Researcher: The target is an S-protein homolog from olive, Olea europaea subsp. europaea.

Target sequence: MGYKPIVYSKKFNINFVNDLSNPITVRCLRGDWTARTGVPPHGGVAQFSFDCKDRDKPPILAQMYTVDSYYDLSVDIDIQKGCKDCAERGCFWSVRQDGLYQLINGKWVKVGYWDPDR

Starting nanobody: EVQLVESGGGQVETGGSLRLSCQASGSISSMLETAWFRQRPGKEREFVATILRQNDRITYGSSVKGRFTISRDNAKSTVYLQMNSLKPEDTAVYYCYALLRRRESWGQGTQVTVSS

Predicted structure:
């Protein structure tokens, strides 16, 4: 008898790689919850973990910026989609001079641009 | 810092409707996120609805989806929450929230009371 029970990951991970020559800050927000970290240049990585039981929480908004910049990168991550797509191997973004890239099926795909000051 | 002022709260019977307004002191079209949260008696603040600037993506909490609608009027710098089919468990202080660049702003809250 064969069956495959559905096993839900308890957590998923999002990862931000700093491919710039300067340090960046990565800040994640979800309503009034926030976390942030500094990320060294030249391939430093910030990782944030989220619980899949929080499926009805607001999307995660991740912001990425350097200390001297008026420009930000941002990406939103729906919890339900994060649990579907990022649970086993994590999801990865690369912060680059010309924008934000995401690793999709083994390839870096540009998904965002540095957002000028409003 | 953006100033946010909620209005439109009040008392209403079960099954009734209310529309909350949140007027912002600056342009809301530039905000990365505009949202409504609520705090029910004895509970922690919880998510109700949000509009994200990226793709104008709207998300609702599961307890209000299908009954509440978030919207905005950029010309009036106002975010709305239309609340239909209200239940006693919707009784709460409702807070407007906005994120401009790296700065979060919260309104002072408006009370909504739903009687049986």
């Amino acid at each position: 008898m064969g069956y495959k029970p559905i096993v839900y990951s308890k957590k998923f991970n999002i990862n931000f790689v700093n491919d710039l020559s300067n340090p960046i800050t990565v800040r994640c927000l979800r309503g009034d919850w926030t976390a942030r970290t500094g990320v060294p240049p030249h391939g430093g990585v910030a990782q944030f973990s989220f619980d899949c039981k929080d499926r009805d929480k607001p999307p995660i908004l991740a912001q990425m910026y350097t200390v001297d910049s008026y420009y930000d990168l941002s990406v939103d991550i729906d919890i339900q989609k994060g649990c579907k797509d990022c649970a086993e191997r994590g999801c990865f973004w690369s912060v680059r001079q010309d924008g934000l890239y995401q690793l999709i099926n083994g390839k870096w795909v540009k998904v965002g641009y540095w957002d000028p000051d409003r | 810092e953006v100033q946010l002022v909620e209005s439109g709260g009040g008392q209403v019977e079960t099954g009734g409707s209310l529309r909350l307004s949140c007027q912002a002191s600056g342009s809301i079209s530039s905000m990365l996120e505009t949202a409504w949260f609520r705090q029910r008696p004895g509970k922690e603040r919880e998510f109700v609805a949000t509009i994200l600037r990226q793709n104008d993506r709207i998300t609702y909490g599961s307890s209000v989806k299908g009954r509440f609608t978030i919207s905005r009027d950029n010309a009036k710098s106002t975010v709305y929450l239309q609340m239909n089919s209200l239940k006693p468990e919707d009784t709460a202080v409702y807070y407007c929230y906005a994120l401009l660049r790296r700065r979060e702003s919260w309104g002072q809250g408006t009370q909504v009371t739903v009687s049986s």

Modeller: However plausible they look, all the structures and binding effects here are computed, not measured.

Researcher: Numbering sequentially along each chain, the first round puts Tyr97Val into the binder's CDR3. Does predicted affinity go up or down?

Modeller: It drops sharply, and no reliable pose emerges. Tyr97 only grazes the target's Leu29 and Gly31, too little contact to explain the loss. Its ring may help support CDR3. The starting design remains the reference, meaning the best so far.

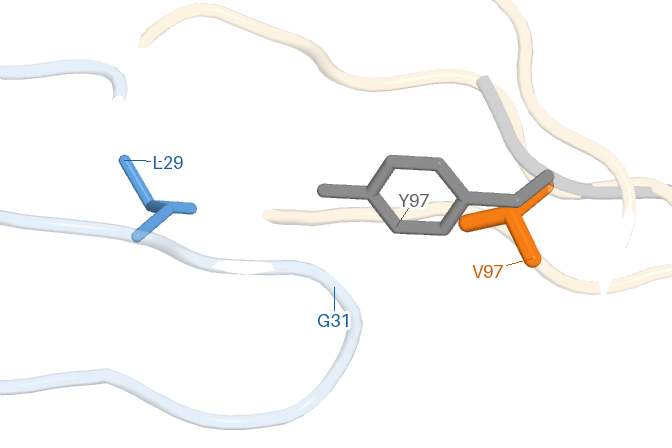
Tyr97Val, overlaid on the earlier pose near target Leu29 and Gly31, with the old side chain gray, the new one orange and target residues blue. Here and below, any dashes link polar atoms that lie close in one sampled model; a bond that most other predictions lack is treated as absent in the text.

Researcher: Would you expect Tyr97Leu to loosen the binder's hold?

Modeller: Yes, the predicted hold is far looser, again without a trustworthy pose. Leucine is longer than valine but does not rescue the position, so greasiness alone seems a poor substitute for tyrosine.

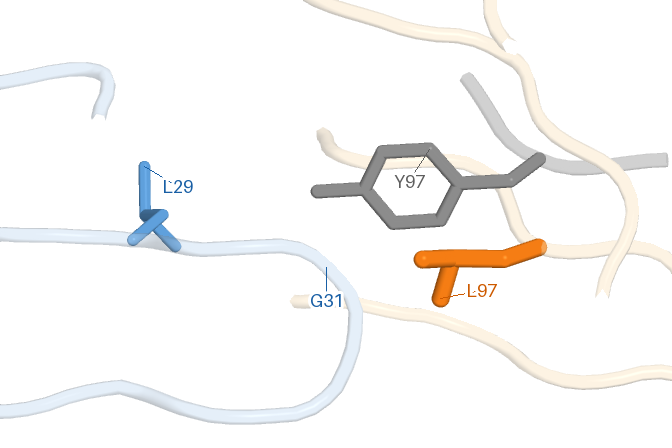
Tyr97Leu beside target Leu29 and Gly31.

Researcher: What happens to affinity with Arg57Tyr, in CDR2?

Modeller: Predicted affinity falls steeply. Arg57 forms a salt bridge with the target's Asp76. A neutral tyrosine cannot supply that charge pairing, which may be why the variant has no dependable placement.

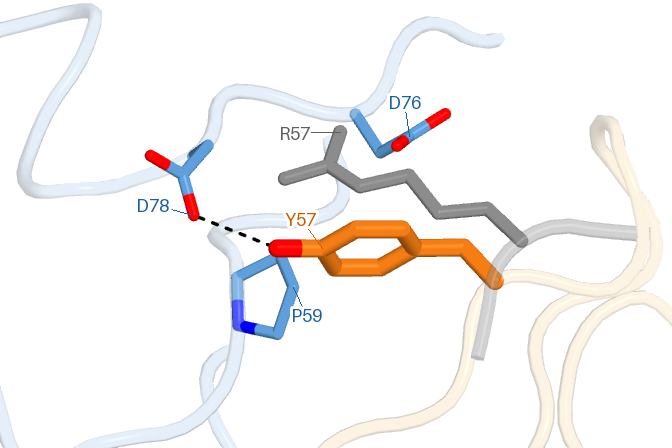
Arg57Tyr near target Pro59, Asp76 and Asp78.

Researcher: Give me a call on Arg102Asp in CDR3: keep, cut or indifferent?

Modeller: Cut; modelled binding is far worse, and the pose is uncertain. Arg102 packs against the target's Tyr65, hydrogen bonds to its Ser69 backbone and pairs with its Asp72, while the binder's main chain bonds to target Arg27. Aspartate is much shorter and would probably repel Asp72.

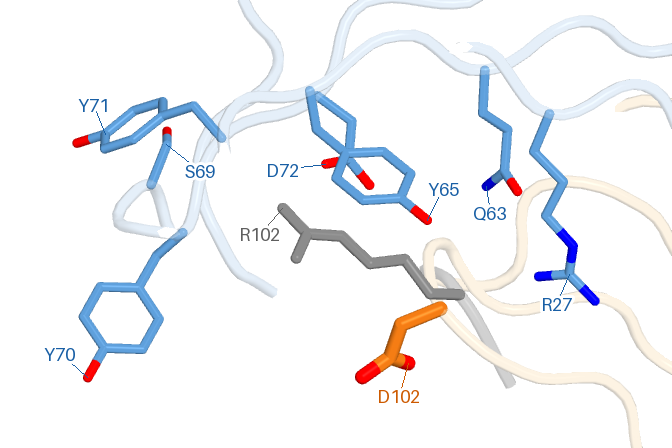
Arg102Asp, overlaid on the earlier pose near target Arg27, Tyr65, Ser69 and Asp72.

Researcher: Is Thr59Asp, in CDR2, an upgrade over the reference?

Modeller: No, it is a large predicted downgrade, with no credible pose. The binder's Thr59 rests against the target's Pro59. That nonpolar ring offers a carboxylate nothing in return for shedding water, a likely source of the penalty.

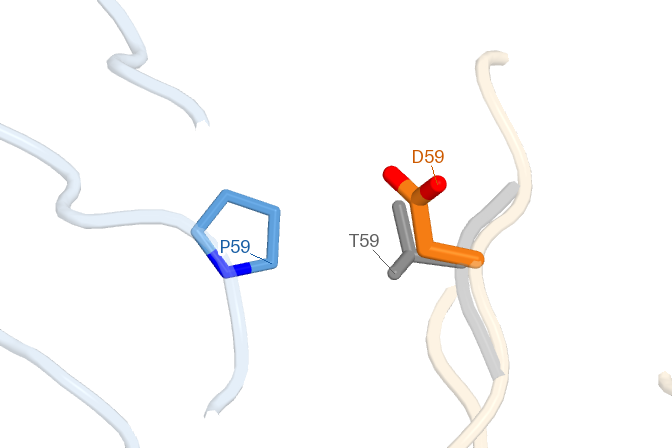
Thr59Asp, overlaid on the earlier pose beside target Pro59.

Researcher: Does combining Ser30Lys and Glu33Tyr in CDR1 with Leu52Val in CDR2 lose or gain affinity?

Modeller: It gains predicted affinity, and all three carry into the new reference. Glu33 has no steady contact, whereas Tyr33 packs against the target's Leu61 and hydrogen bonds to its Pro59 backbone. Lys30 lies against target Arg118, as serine does. Val52 keeps leucine's contact with target Asp76 but loses Pro59. The tyrosine is an appealing explanation, but no mutation can be credited alone.

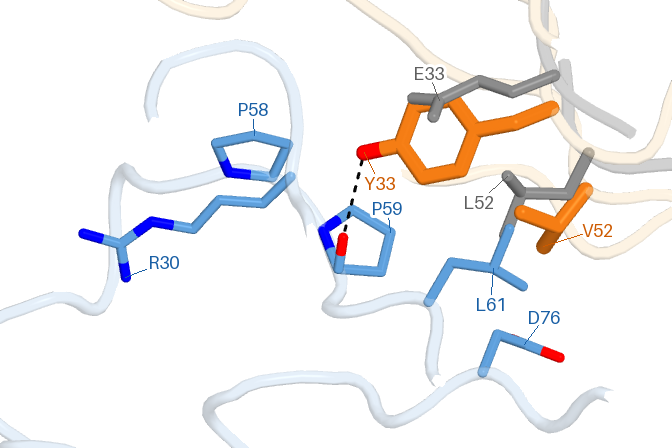
Leu52Val and Glu33Tyr near target Pro59, Leu61 and Asp76.

Researcher: Would Leu32Gln, Arg57Trp and Arg102Tyr together loosen the hold?

Modeller: Yes, the prediction is a far weaker hold and no settled pose. Polar glutamine replaces a leucine packed against the target's Leu61, and neutral rings replace the arginines paired with its Asp76 and Asp72. Any of these could contribute.

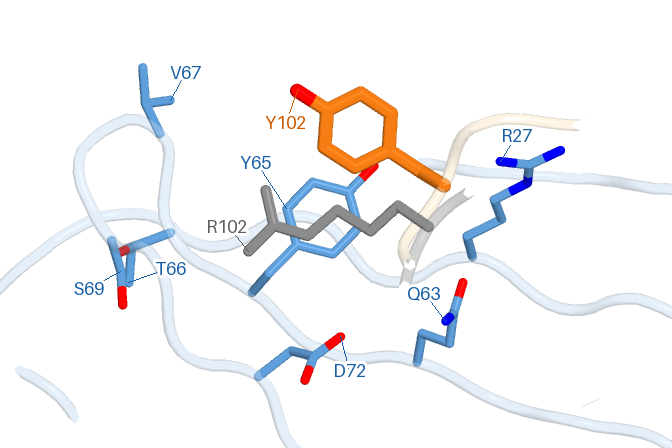
Arg102Tyr near target Arg27, Tyr65, Ser69 and Asp72.

Researcher: What does Asn55Gly, in CDR2, do to affinity?

Modeller: Predicted affinity holds about steady. Neither asparagine nor glycine makes a lasting target contact in this pose, so there seems little to lose. The reference keeps Asn55.

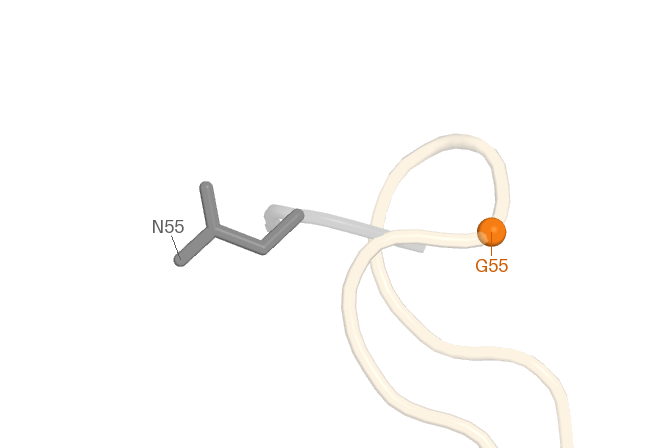
Asn55Gly, with the old binder overlaid on the new pose and no target residue close enough to draw.

Researcher: Keep, cut or indifferent on Ser29Gly, Lys30Gly and Arg57Lys as a set?

Modeller: Cut; computed binding worsens. Binder position 29 has no steady contact either way, and Gly30 hardly reaches the target's Arg118. Lys57 pairs with target Asp78 instead of Asp76, and the binder's Arg53 loses its salt bridge to target Asp115. Keeping a positive charge may preserve a pose, but the costs of the switched partner and two flexible glycines cannot be separated.

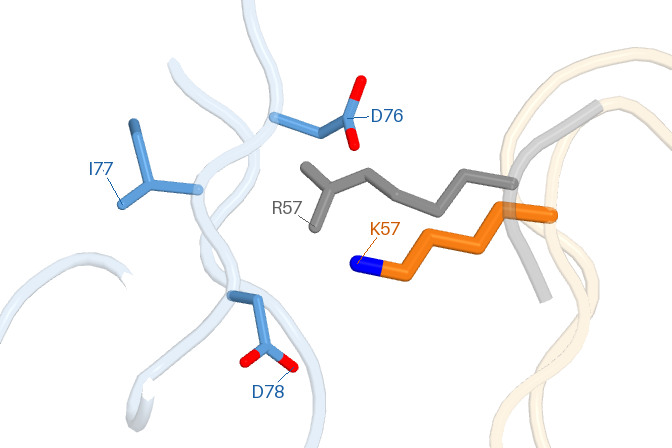
Arg57Lys near target Asp76, Ile77 and Asp78.

Researcher: Does Arg102Ser improve on the reference?

Modeller: No, it is a major predicted downgrade, with an unreliable pose. Serine brings no negative charge, so repulsion cannot be the whole story at this position. Losing arginine's reach to the target's Tyr65, Ser69 and Asp72 is probably enough.

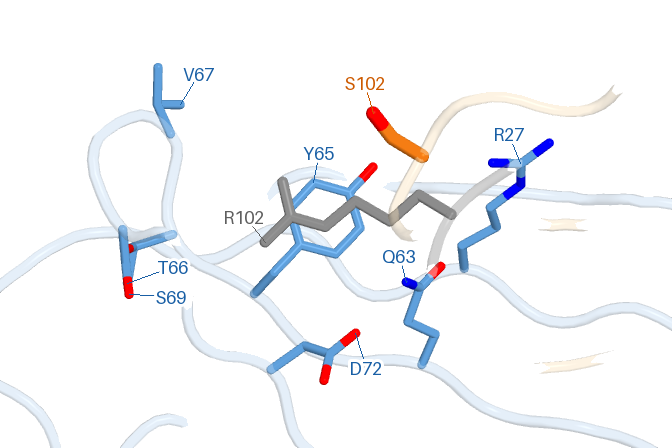
Arg102Ser near target Arg27, Tyr65, Ser69 and Asp72.

Researcher: Does Arg57Tyr lose or gain affinity when made in the current reference?

Modeller: It loses heavily in the prediction, again with no convincing pose. Here Arg57 both packs and forms a salt bridge with the target's Asp76. The same result in two backgrounds suggests a ring cannot stand in for that pairing.

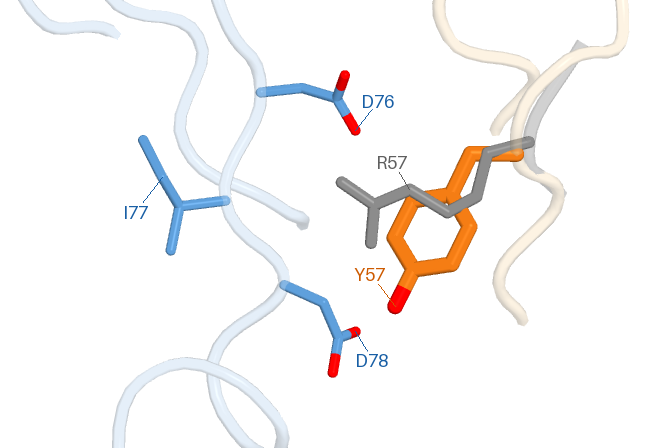
Arg57Tyr, overlaid on the earlier pose near target Asp76, Ile77 and Asp78.

Researcher: Would you expect Glu104Asp, in CDR3, to weaken the grip?

Modeller: Yes, the modelled grip weakens, so Glu104 stays. Both acids form a salt bridge with the target's Arg27, and the binder's Leu32 even gains contact with target Gln63. The contacts don't explain the loss, though the shorter side chain may pair less comfortably.

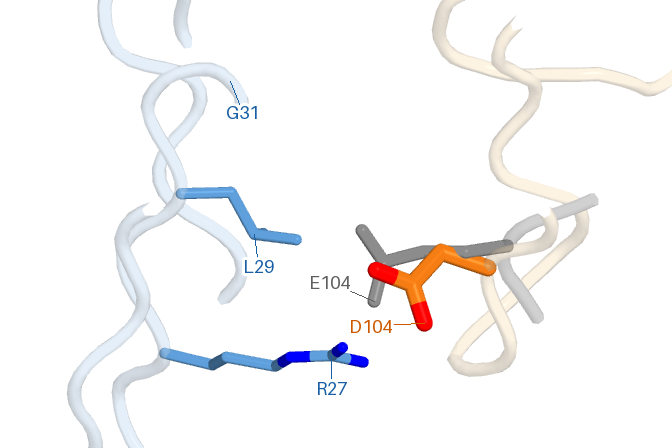
Glu104Asp near target Arg27, Leu29 and Gly31.

Researcher: What happens to affinity with Thr59Gly, Tyr97Arg and Arg102Val together?

Modeller: Predicted affinity plunges, and the binder cannot be placed with confidence. Glycine removes the side chain resting on the target's Pro59, arginine puts a charge near its Leu29, and valine cannot bridge to its Asp72. All three positions are sensitive singly, so the blame cannot be assigned.

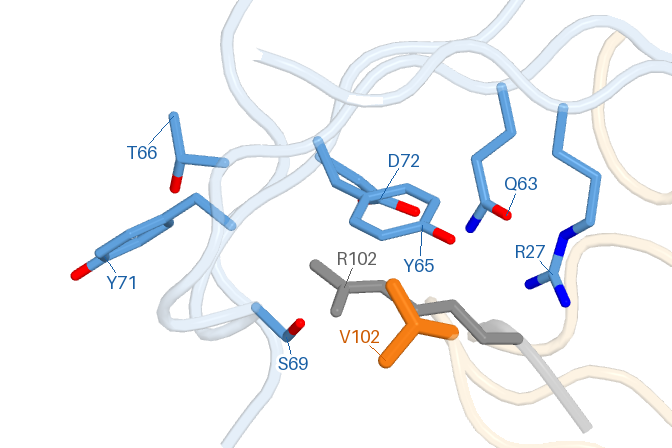
Arg102Val near target Arg27, Tyr65, Ser69 and Asp72.

Researcher: What is your call on Leu32Gly, Tyr33Leu and Val52Ile?

Modeller: Cut; predicted binding is much worse, with no clear pose. The binder's Leu32 and Tyr33 both cover the target's Leu61. Glycine strips away part of that cover, and leucine cannot make tyrosine's hydrogen bond to the target's Pro59 backbone. Isoleucine also adds bulk near target Asp76. Their separate effects are unknown.

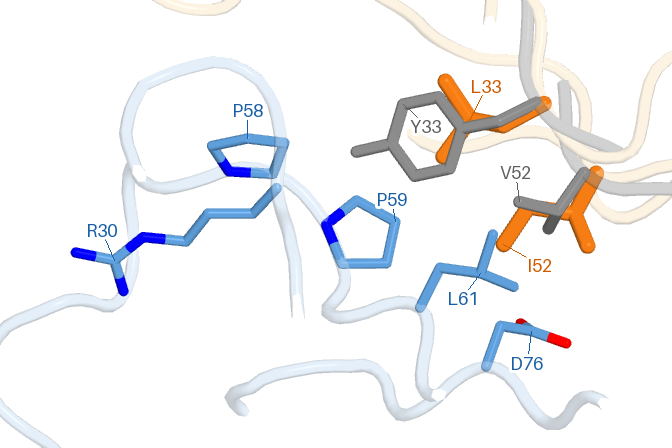
Tyr33Leu and Val52Ile, overlaid on the earlier pose near target Pro59, Leu61 and Asp76.

Researcher: Is Thr50Glu, in CDR2, an upgrade?

Modeller: Yes, it is a predicted upgrade and joins the reference. Thr50 packs against the target's Pro59, while Glu50 only brushes its Pro58 and Pro59, and the pose shifts. The binder's Lys30 gains a salt bridge to target Asp117, and its Leu32 gains packing with target Gln63 and Ser74. Meanwhile binder Val52, Arg53 and Ser62 lose their contacts with target Asp76, Asp115 and Asp56, respectively. The benefit probably comes from the repositioning, since glutamate itself touches so little.

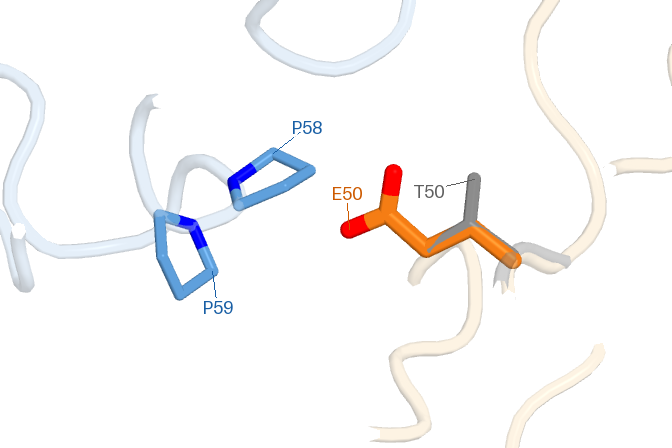
Thr50Glu near target Pro58 and Pro59, with the old binder overlaid on the new pose.

Researcher: Does Arg101Tyr, in CDR3, lose or gain affinity against that reference?

Modeller: It gains predicted affinity and is carried forward. Tyrosine keeps the main-chain hydrogen bond to the target's Gln63. It gives up arginine's bond to the target's Tyr70 backbone, but packs against both Tyr70 and Tyr71 instead of Tyr70 alone. A broad ring plausibly suits this aromatic loop. The binder's Glu104 also gains a salt bridge to target Arg36.

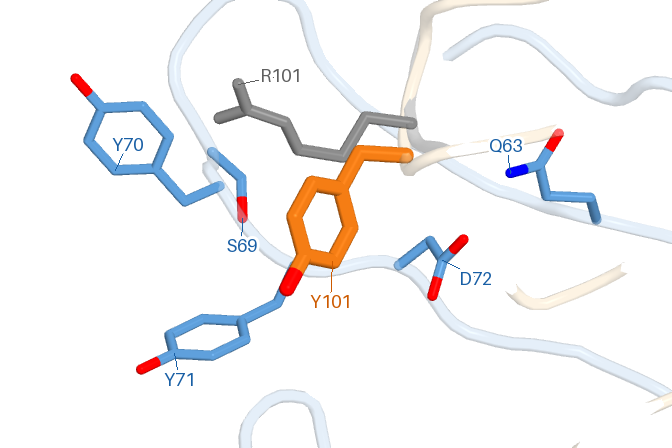
Arg101Tyr near target Gln63, Tyr70 and Tyr71.

Researcher: Would Tyr101Val then loosen the hold?

Modeller: Yes, the predicted hold loosens greatly. Valine touches the target's Tyr65, Tyr71 and Asp72 but loses Tyr70. Contact with target Gln63 passes to the binder's Leu99 and the backbone of its Leu100, and the bridge from binder Glu104 to target Arg36 disappears. Despite the new contacts, a small branched side chain seems to seat the loop less well than tyrosine or arginine.

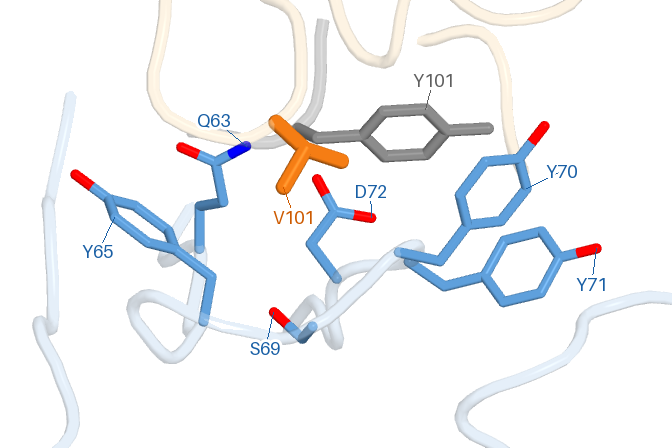
Tyr101Val near target Gln63, Tyr65, Tyr70, Tyr71 and Asp72.

Researcher: What happens to affinity with Tyr33Asp?

Modeller: It falls a long way in the prediction, leaving no reliable pose. In the reference, Tyr33 lies against the target's Leu29 and Leu61. Aspartate removes the ring and puts a charge beside two leucines, probably a poor match.

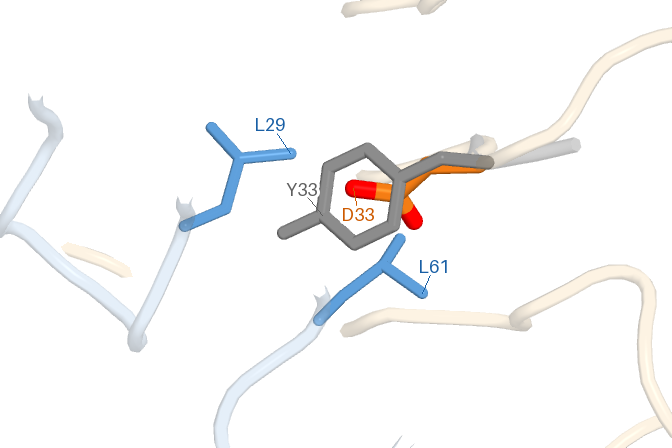
Tyr33Asp, overlaid on the earlier pose near target Leu29 and Leu61.

Researcher: Which design is best overall?

Modeller: The one carrying Ser30Lys, Glu33Tyr, Thr50Glu, Leu52Val and Arg101Tyr. It is predicted to bind far better than the starting design, with a confidently modelled interface.

Final nanobody: EVQLVESGGGQVETGGSLRLSCQASGSISKMLYTAWFRQRPGKEREFVAEIVRQNDRITYGSSVKGRFTISRDNAKSTVYLQMNSLKPEDTAVYYCYALLYRRESWGQGTQVTVSS

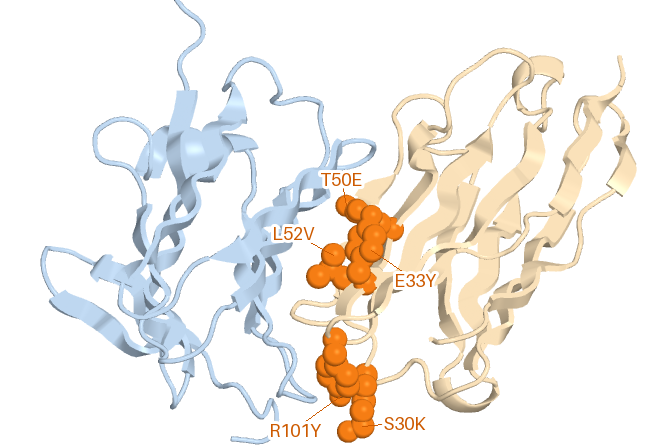
The whole final complex, with the target pale blue, the binder pale orange and side chains that differ from the start as orange spheres.

Researcher: What does this target want from a binder?

Modeller: The predictions favor hydrophobic cover for the target's Leu29 and Leu61, with polar and charged partners around it. The binder's Tyr33 covers both leucines, and its Leu32 and Val52 join in on Leu61. Binder Thr59 and framework Phe47 pack against the target's proline-containing loop.

In CDR3, they favor tyrosine at 97, a ring at 101 against the target's Tyr70 and Tyr71, and glutamate at 104, which ends up paired with target Arg36. Arginine is preferred at binder position 57, facing target Asp76, and at 102, where it ends up packing against target Tyr65 and Val67 and bonding to the Val67 backbone. Glutamate at binder position 50 appears to help through the overall pose.

They disfavor aspartate at binder positions 33, 59, 102 and 104, small aliphatic residues in place of the tyrosines at 97 and 101, and giving up either Arg57 or Arg102.